Designing a minibinder for GDP-mannose pyrophosphatase

An arginine sits on a helix of bacterial GDP-mannose pyrophosphatase, with alanines, a leucine and glutamates for neighbours and acidic loops nearby. This is the site considered here for a 74-residue helical minibinder.

Target: MKPPDDRRARGPTPPVPDAPVSRWPTVSEGSVEPHGIFDLQTLARRSPRTGRIGTYKVLRMAPWVNVIALTPERDVVLIRQYRHGVDAVTLEIPGGLVDPDEAPEAAALRELAEETGYAGPAVRRLGEVEPNPAIQDNVCSTWLVEGARLAGAPRPDDGEHIDVELHPLARVPQLLRDGTIRHALVVAAFQHLWLQRADLTA

Starting binder: MKKYSEEAAPYYFFLAILNRYYKRFKRRGDDESAKEIRKMKKKVYELLKGGFSEERFKALKKEFEDFIKKVKKR

Backbone model:
Amino acid sequence: MKPPDDRRARGPTPPVPDAPVSRWPTVSEGSVEPHGIFDLQTLARRSPRTGRIGTYKVLRMAPWVNVIALTPERDVVLIRQYRHGVDAVTLEIPGGLVDPDEAPEAAALRELAEETGYAGPAVRRLGEVEPNPAIQDNVCSTWLVEGARLAGAPRPDDGEHIDVELHPLARVPQLLRDGTIRHALVVAAFQHLWLQRADLTA
Amino acid sequence: MKKYSEEAAPYYFFLAILNRYYKRFKRRGDDESAKEIRKMKKKVYELLKGGFSEERFKALKKEFEDFIKKVKKR
Repeated sequence: MKPPDDRRARGPTPPVPDAPVSRWPTVSEGSVEPHGIFDLQTLARRSPRTGRIGTYKVLRMAPWVNVIALTPERDVVLIRQYRHGVDAVTLEIPGGLVDPDEAPEAAALRELAEETGYAGPAVRRLGEVEPNPAIQDNVCSTWLVEGARLAGAPRPDDGEHIDVELHPLARVPQLLRDGTIRHALVVAAFQHLWLQRADLTA
Repeated sequence: MKKYSEEAAPYYFFLAILNRYYKRFKRRGDDESAKEIRKMKKKVYELLKGGFSEERFKALKKEFEDFIKKVKKR
């Protein structure tokens, strides 16, 4: 057997095209570390391209919902609240976590009532996104409530301070355009609305 | 499109109250009280699924009020 002849009979190996992108197999899973509203888990995964094993952190999170609530007058129910992550008051739509035994549409109606005091006779699903698939394993579904009216007092959590504002729906494109609304999930929620209800974009 | 009657609104407002107490108990480390609140929330969802009942809803609100009075005595 002559290993040197094999090297001499070849010029540089031409690049081999990579295989299509595929899922990385999990080699091992670390323990799940609770941190309140999320759990942290470290995974060992093997690259299909190189075979190397790396470690990757994933946030295990409950599903999220948000809700576009429209009054009969075509105002949208928006909220202002302080967001610790960006250290700023943001303009958003109501939303929050889905409890383990709770349907997402029920969570949307509960969060609307909790944060704003509004309720409506109908709810439907507009769409779903992955908030940050690079590190989070959850989804956020967007729900539309039409015919929303103030029906009770808001009951925000002690760790929340929320102001409720009605804005004409027709003004939302300007709020998005000028950056008054910057929350990615709120931007996505209005895109879902307009794709499903083009009649509401005027 | 799913429809909810206006009769459901009081149930969602009660769920909001229950959720506020659930979070408060969890922050204080009172897992036993939080567990009782979760049971009451489940009963409210059962009422929403099984049709509205003024008598059963009133009884559940009374159950919650009695529970909170008991916890405050501690």

Every structure, and every gain, loss or tie, is a computational estimate rather than a measurement. Each step makes substitutions in the template, the best binder so far, and is compared with it.

Step 1. Problem: The starting binder has no reliable pose, so Y12 in its first helix has no known partners. What does Y12F do? Solution: It ranks better and becomes the template. F12 rests against target A106, L109 and R110, a largely nonpolar patch that probably suits a ring without a hydroxyl.

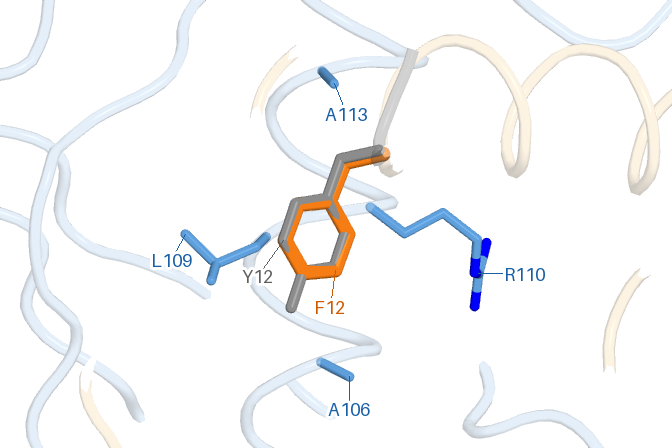
Y12F beside target A106, L109, R110 and A113, with the old side chain gray, the new one orange and target residues blue. These views use one predicted model apiece and draw its polar contacts as dashes; the text follows the consensus of the predictions, so the two can differ.

Step 2. Problem: Binder R20 hydrogen-bonds to the backbone of target P156, and binder K41 forms a salt bridge with target D99. What follows from R20M with K41W? Solution: The variant ranks far worse, and no dependable pose remains. Removing positive charges that face acidic loops is a plausible cause, though neither substitution is tested alone.

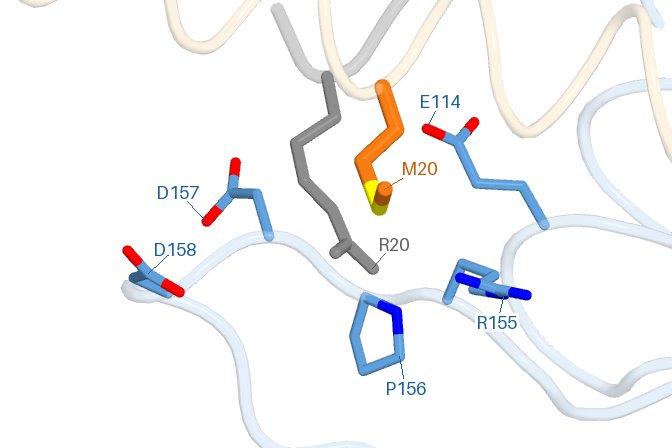
R20M beside target E114 and R155 through D158.

Step 3. Problem: Binder S5, in the opening loop, grazes target P121. How does S5A fare? Solution: It ranks worse, and its placement becomes uncertain. So faint a contact does not explain this; the serine may help shape the binder's loop.

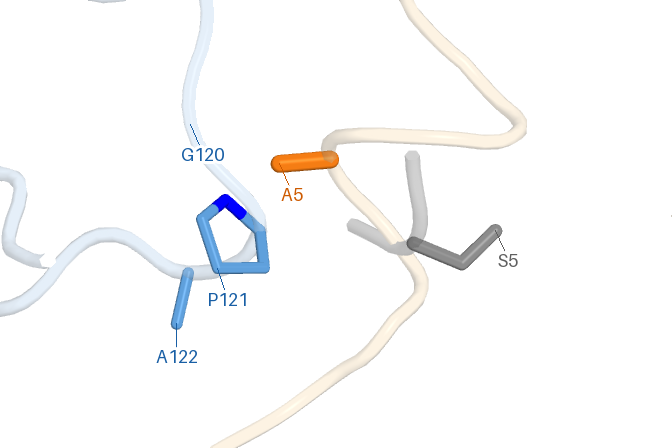
S5A overlaid on the template's pose, near target G120, P121 and A122.

Step 4. Problem: Binder K3 only brushes target A122. What is the effect of K3V? Solution: Predicted binding is stronger, and V3 is kept. It lightly touches target P121 and A122, while binder K2 gains contact with target V123 and binder M1 leaves target R124. Valine may favor an extended backbone beside the target's strand.

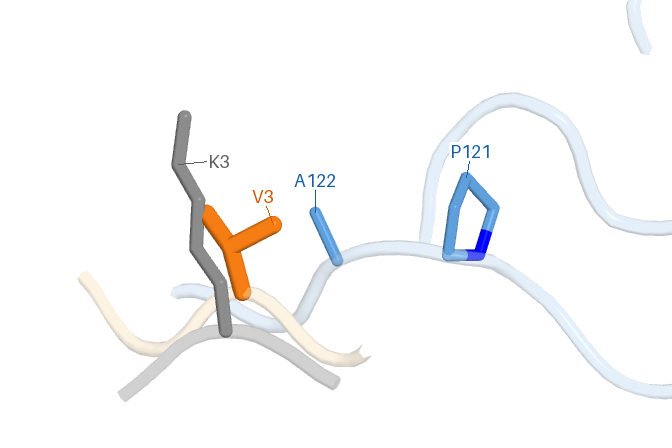
K3V beside target P121 and A122.

Step 5. Problem: Binder N19, in the first helix, hydrogen-bonds to target E114. What happens with N19S? Solution: The modelled interaction gets stronger, so S19 joins the template. It hydrogen-bonds to target D99 and lies against target R110. A small polar group seems to fit here, although several other contacts also shift.

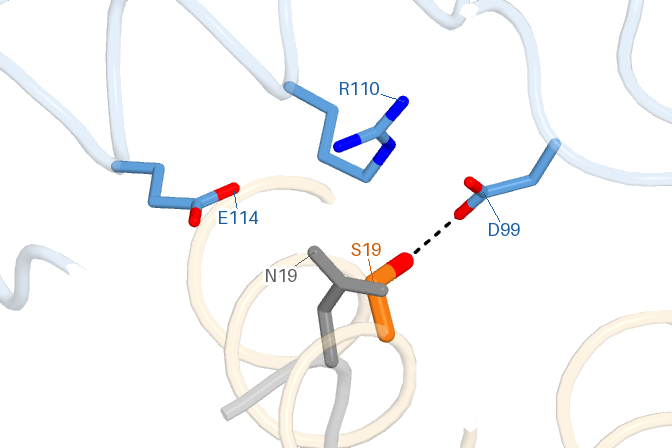
N19S among target D99, R110 and E114.

Step 6. Problem: Binder A16 lies against target E114, and binder R27 pairs with target D157. How do A16V and R27K compare? Solution: Together they rank worse. V16 still meets E114, but K27 has no lasting contact, and binder R24 loses its salt bridge to target D158. Lysine's shorter reach or valine's bulk could be responsible, despite a new bridge from binder K23 to D157.

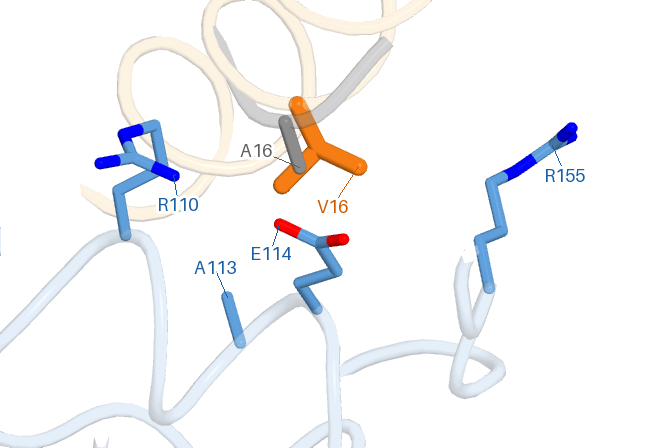
A16V among target R110, A113, E114 and R155.

Step 7. Problem: Binder V3 skims target P121 and A122, binder K41 pairs with target D99 near target R110, and binder G51 has no regular partner. What comes of V3E, K41M and G51P? Solution: Predicted binding is weaker. E3 and P51 change no contacts, M41 touches D99 without a salt bridge, and binder R38 loses its bridge to target D101. Lost charge pairing may be the cost, but the substitutions cannot be separated.

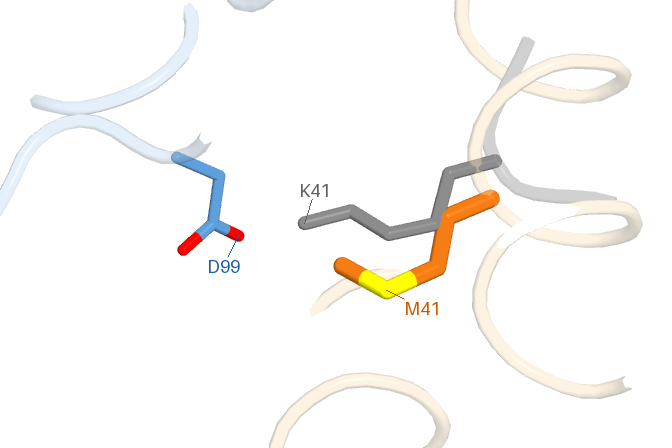
K41M beside target D99.

Step 8. Problem: Binder I17 leans on target R155. What does I17D change? Solution: The ranking is about level, and the template stands. D17 keeps the contact and adds a salt bridge to R155, perhaps only offsetting the loss of a nonpolar, helix-friendly side chain.

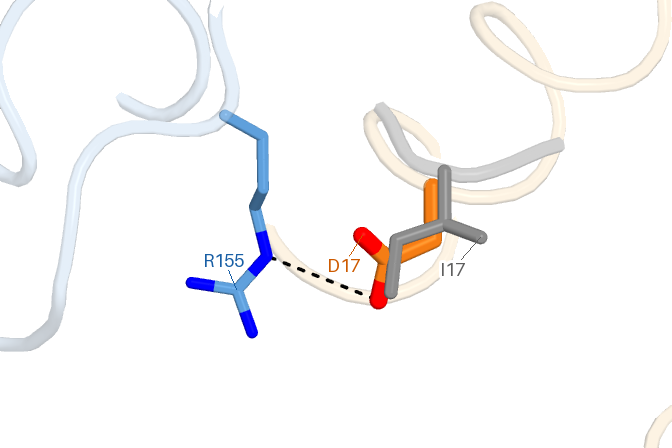
I17D beside target R155.

Step 9. Problem: Binder K2 pairs with target E105 and bonds backbone to backbone with target V123; binder Y45, in the second helix, touches and hydrogen-bonds to target E102. What do K2R and Y45L do? Solution: The pair ranks better, and both carry forward. R2 keeps the salt bridge and backbone bond, while L45 touches E102 without a hydrogen bond. Binder V3 and Y4 settle against target P121 and V123, so a better-seated loop may explain the gain.

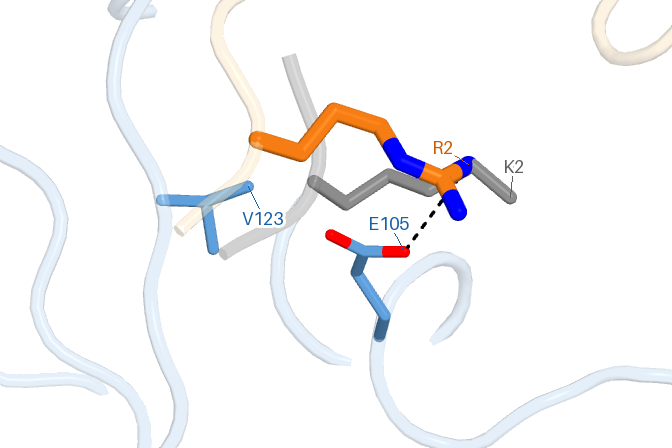
K2R beside target E105 and V123.

Step 10. Problem: Binder F12 covers target A106, L109 and R110. What happens on reverting with F12Y? Solution: The modelled interaction gets weaker. Y12 meets the same residues, which suggests, in line with step 1, that the hydroxyl is costly on this patch.

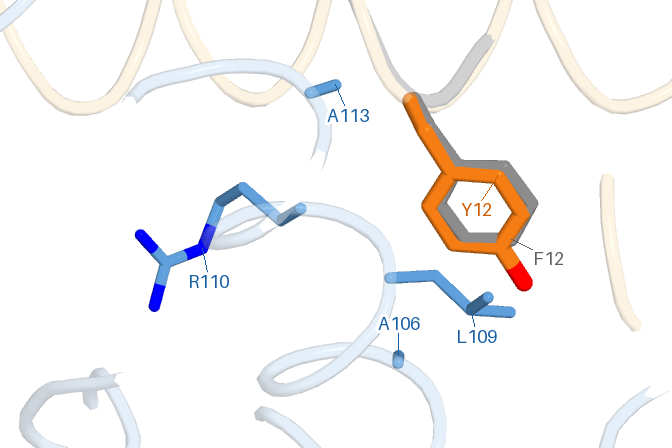
F12Y beside target A106, L109, R110 and A113.

Step 11. Problem: Binder M1 touches target R124, binder R2 holds target E105 and V123, and binder S19 hydrogen-bonds to target D99 and R110. How do M1A, R2H and S19G fare? Solution: Predicted binding is far weaker. A1 still reaches R124, but H2 trades the salt bridge for a hydrogen bond and loses the backbone link, and G19 makes no lasting contact. These losses probably add up, and glycine may also loosen the helix.

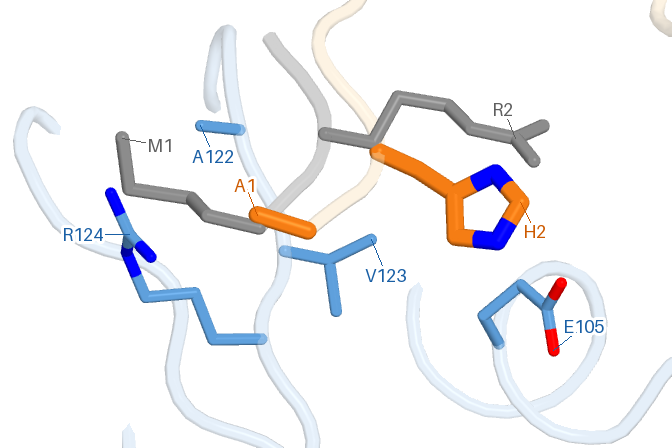
R2H and M1A near target E105, A122, V123 and R124.

Step 12. Problem: Binder R2 bonds to target E105 and V123, and binder L15 rests against target R110. What results from R2K with L15P? Solution: The design ranks far worse and cannot be placed reliably. Earlier templates tolerate K2, so the likelier cause is proline disrupting the first helix.

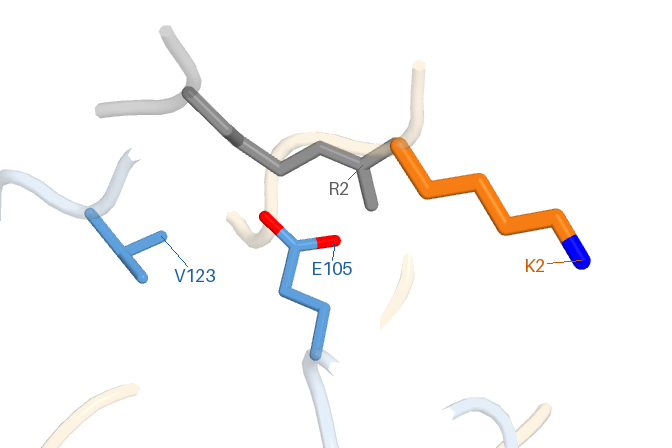
R2K overlaid on the template's pose, near target E105 and V123.

Step 13. Problem: Binder Y22 sits against target P100. What does Y22W do? Solution: Predicted binding is essentially unchanged, and Y22 stays for now. W22 touches both P100 and target D99, but either ring apparently covers the proline well enough.

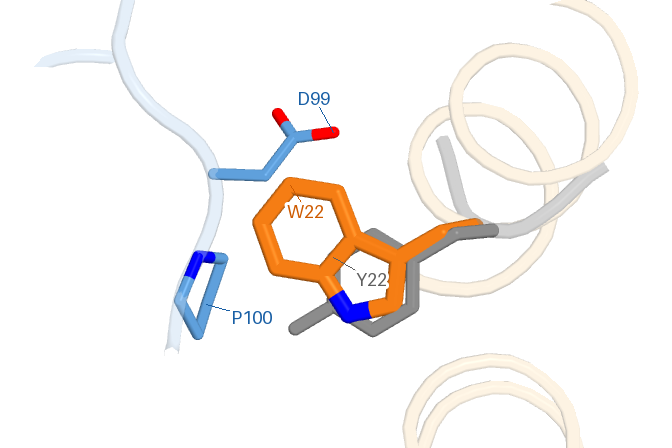
Y22W beside target D99 and P100.

Step 14. Problem: Binder I17 still touches target R155. How does I17D fare in the present template? Solution: It ties again and is not kept. D17 forms its salt bridge, and binder F13 and A16 also reach R155, yet the added contacts bring no clear benefit.

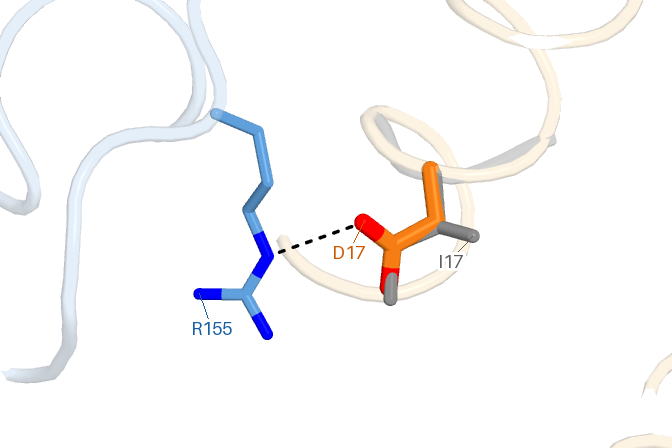
I17D next to target R155.

Step 15. Problem: Binder Y22 touches target P100, binder K23 lies near the like charge of target R110, and binder E54, in the third helix, has no regular partner. What follows from Y22W, K23R and E54R? Solution: The modelled interaction gets stronger, and all three enter the template. W22 stays on P100, and R54 remains unpaired. R23, though still near R110, forms salt bridges with target E114 and D157. Since Y22W alone is neutral, R23 is a plausible source of the gain, but it is not isolated.

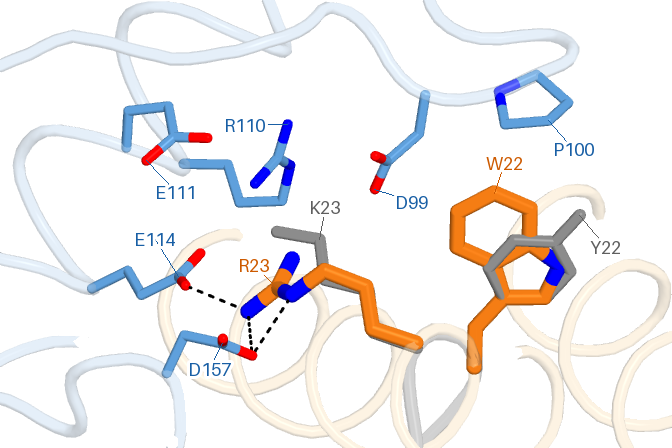
K23R and Y22W among target D99, P100, R110, E111, E114 and D157.

Step 16. Problem: Binder F12 continues to span target A106, L109 and R110. What is the effect of F12H? Solution: It ranks far worse. H12 reaches only L109, so the smaller, more polar ring probably leaves the patch poorly covered.

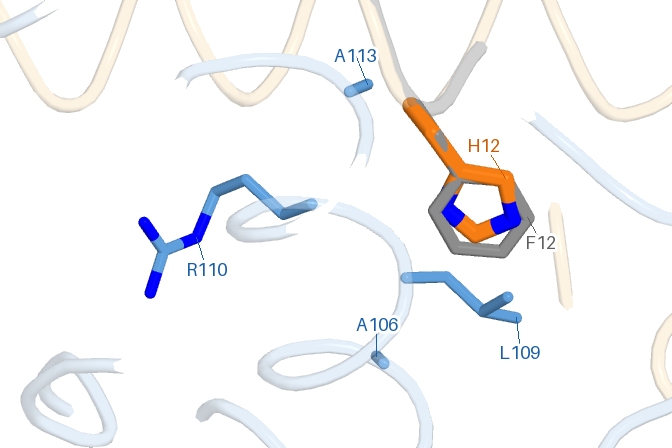
F12H beside target A106, L109, R110 and A113.

Step 17. Problem: Binder V3 rests against target A122, and binder L45 against target E102. How do V3L and L45K compare? Solution: Predicted binding is far weaker. Both keep their partners, and K45 adds a hydrogen bond to the backbone of target D101. However, binder F12 loses target R110 and binder R20 loses its bridge to target D158, hinting at an unfavorable shift of the whole binder.

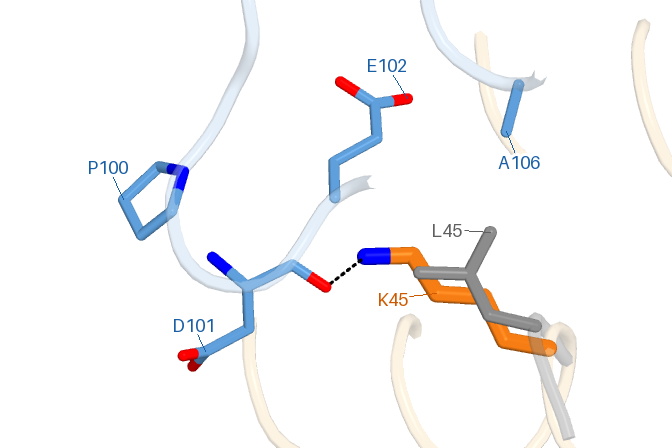
L45K among target P100, D101, E102 and A106.

Step 18. Problem: Binder K42 touches target D101. What does K42R do? Solution: The ranking hardly moves, and K42 stays. R42 adds a salt bridge to D101, which may matter little because binder R38 already pairs with that aspartate.

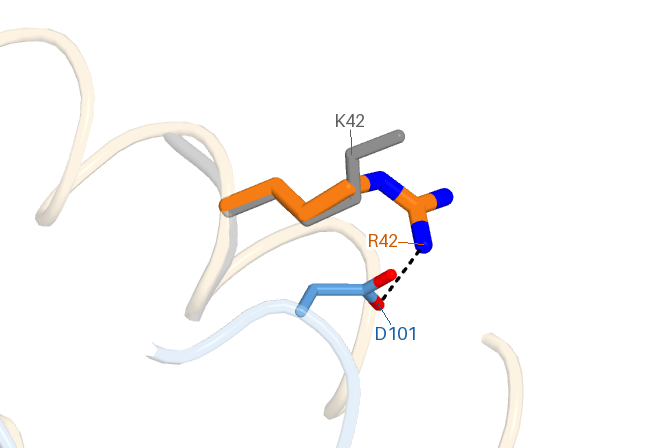
K42R beside target D101.

The best design is the template from step 15, carrying K2R, K3V, Y12F, N19S, Y22W, K23R, Y45L and E54R. It ranks far better than the start, and its interface is predicted with confidence.

Final binder: MRVYSEEAAPYFFFLAILSRYWRRFKRRGDDESAKEIRKMKKKVLELLKGGFSRERFKALKKEFEDFIKKVKKR

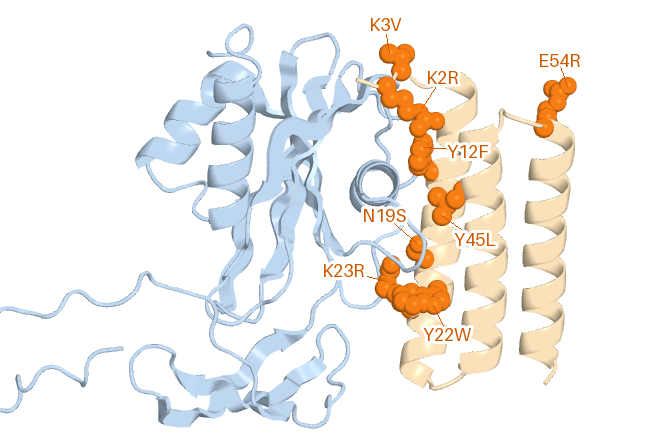
The final complex, with the target pale blue, the binder pale orange and side chains that differ from the start as orange spheres.

The predictions favor phenylalanine at binder position 12, over target A106, L109 and R110, and a small polar serine at 19, between target D99 and R110. Binder F13, L15 and A16 extend this helical face, and either tyrosine or tryptophan at 22 covers target P100. In the opening loop, the favored design has R2, V3 and S5, with the backbones of R2 and Y4 bonded to target V123 and P121.

Around this core, the predictions favor positive side chains facing acidic ones: binder R20, R23, R24 and R27 toward target E114, D157 and D158, and binder R38 and K41 toward target D101 and D99. Extra salt bridges from binder positions 17 and 42 add little. The clearest thing to avoid is a more polar ring at 12. On the less certain evidence of combined substitutions, the predictions also disfavor proline or glycine in the first helix, uncharged residues at 20 and 41, and leucine at 3 together with lysine at 45.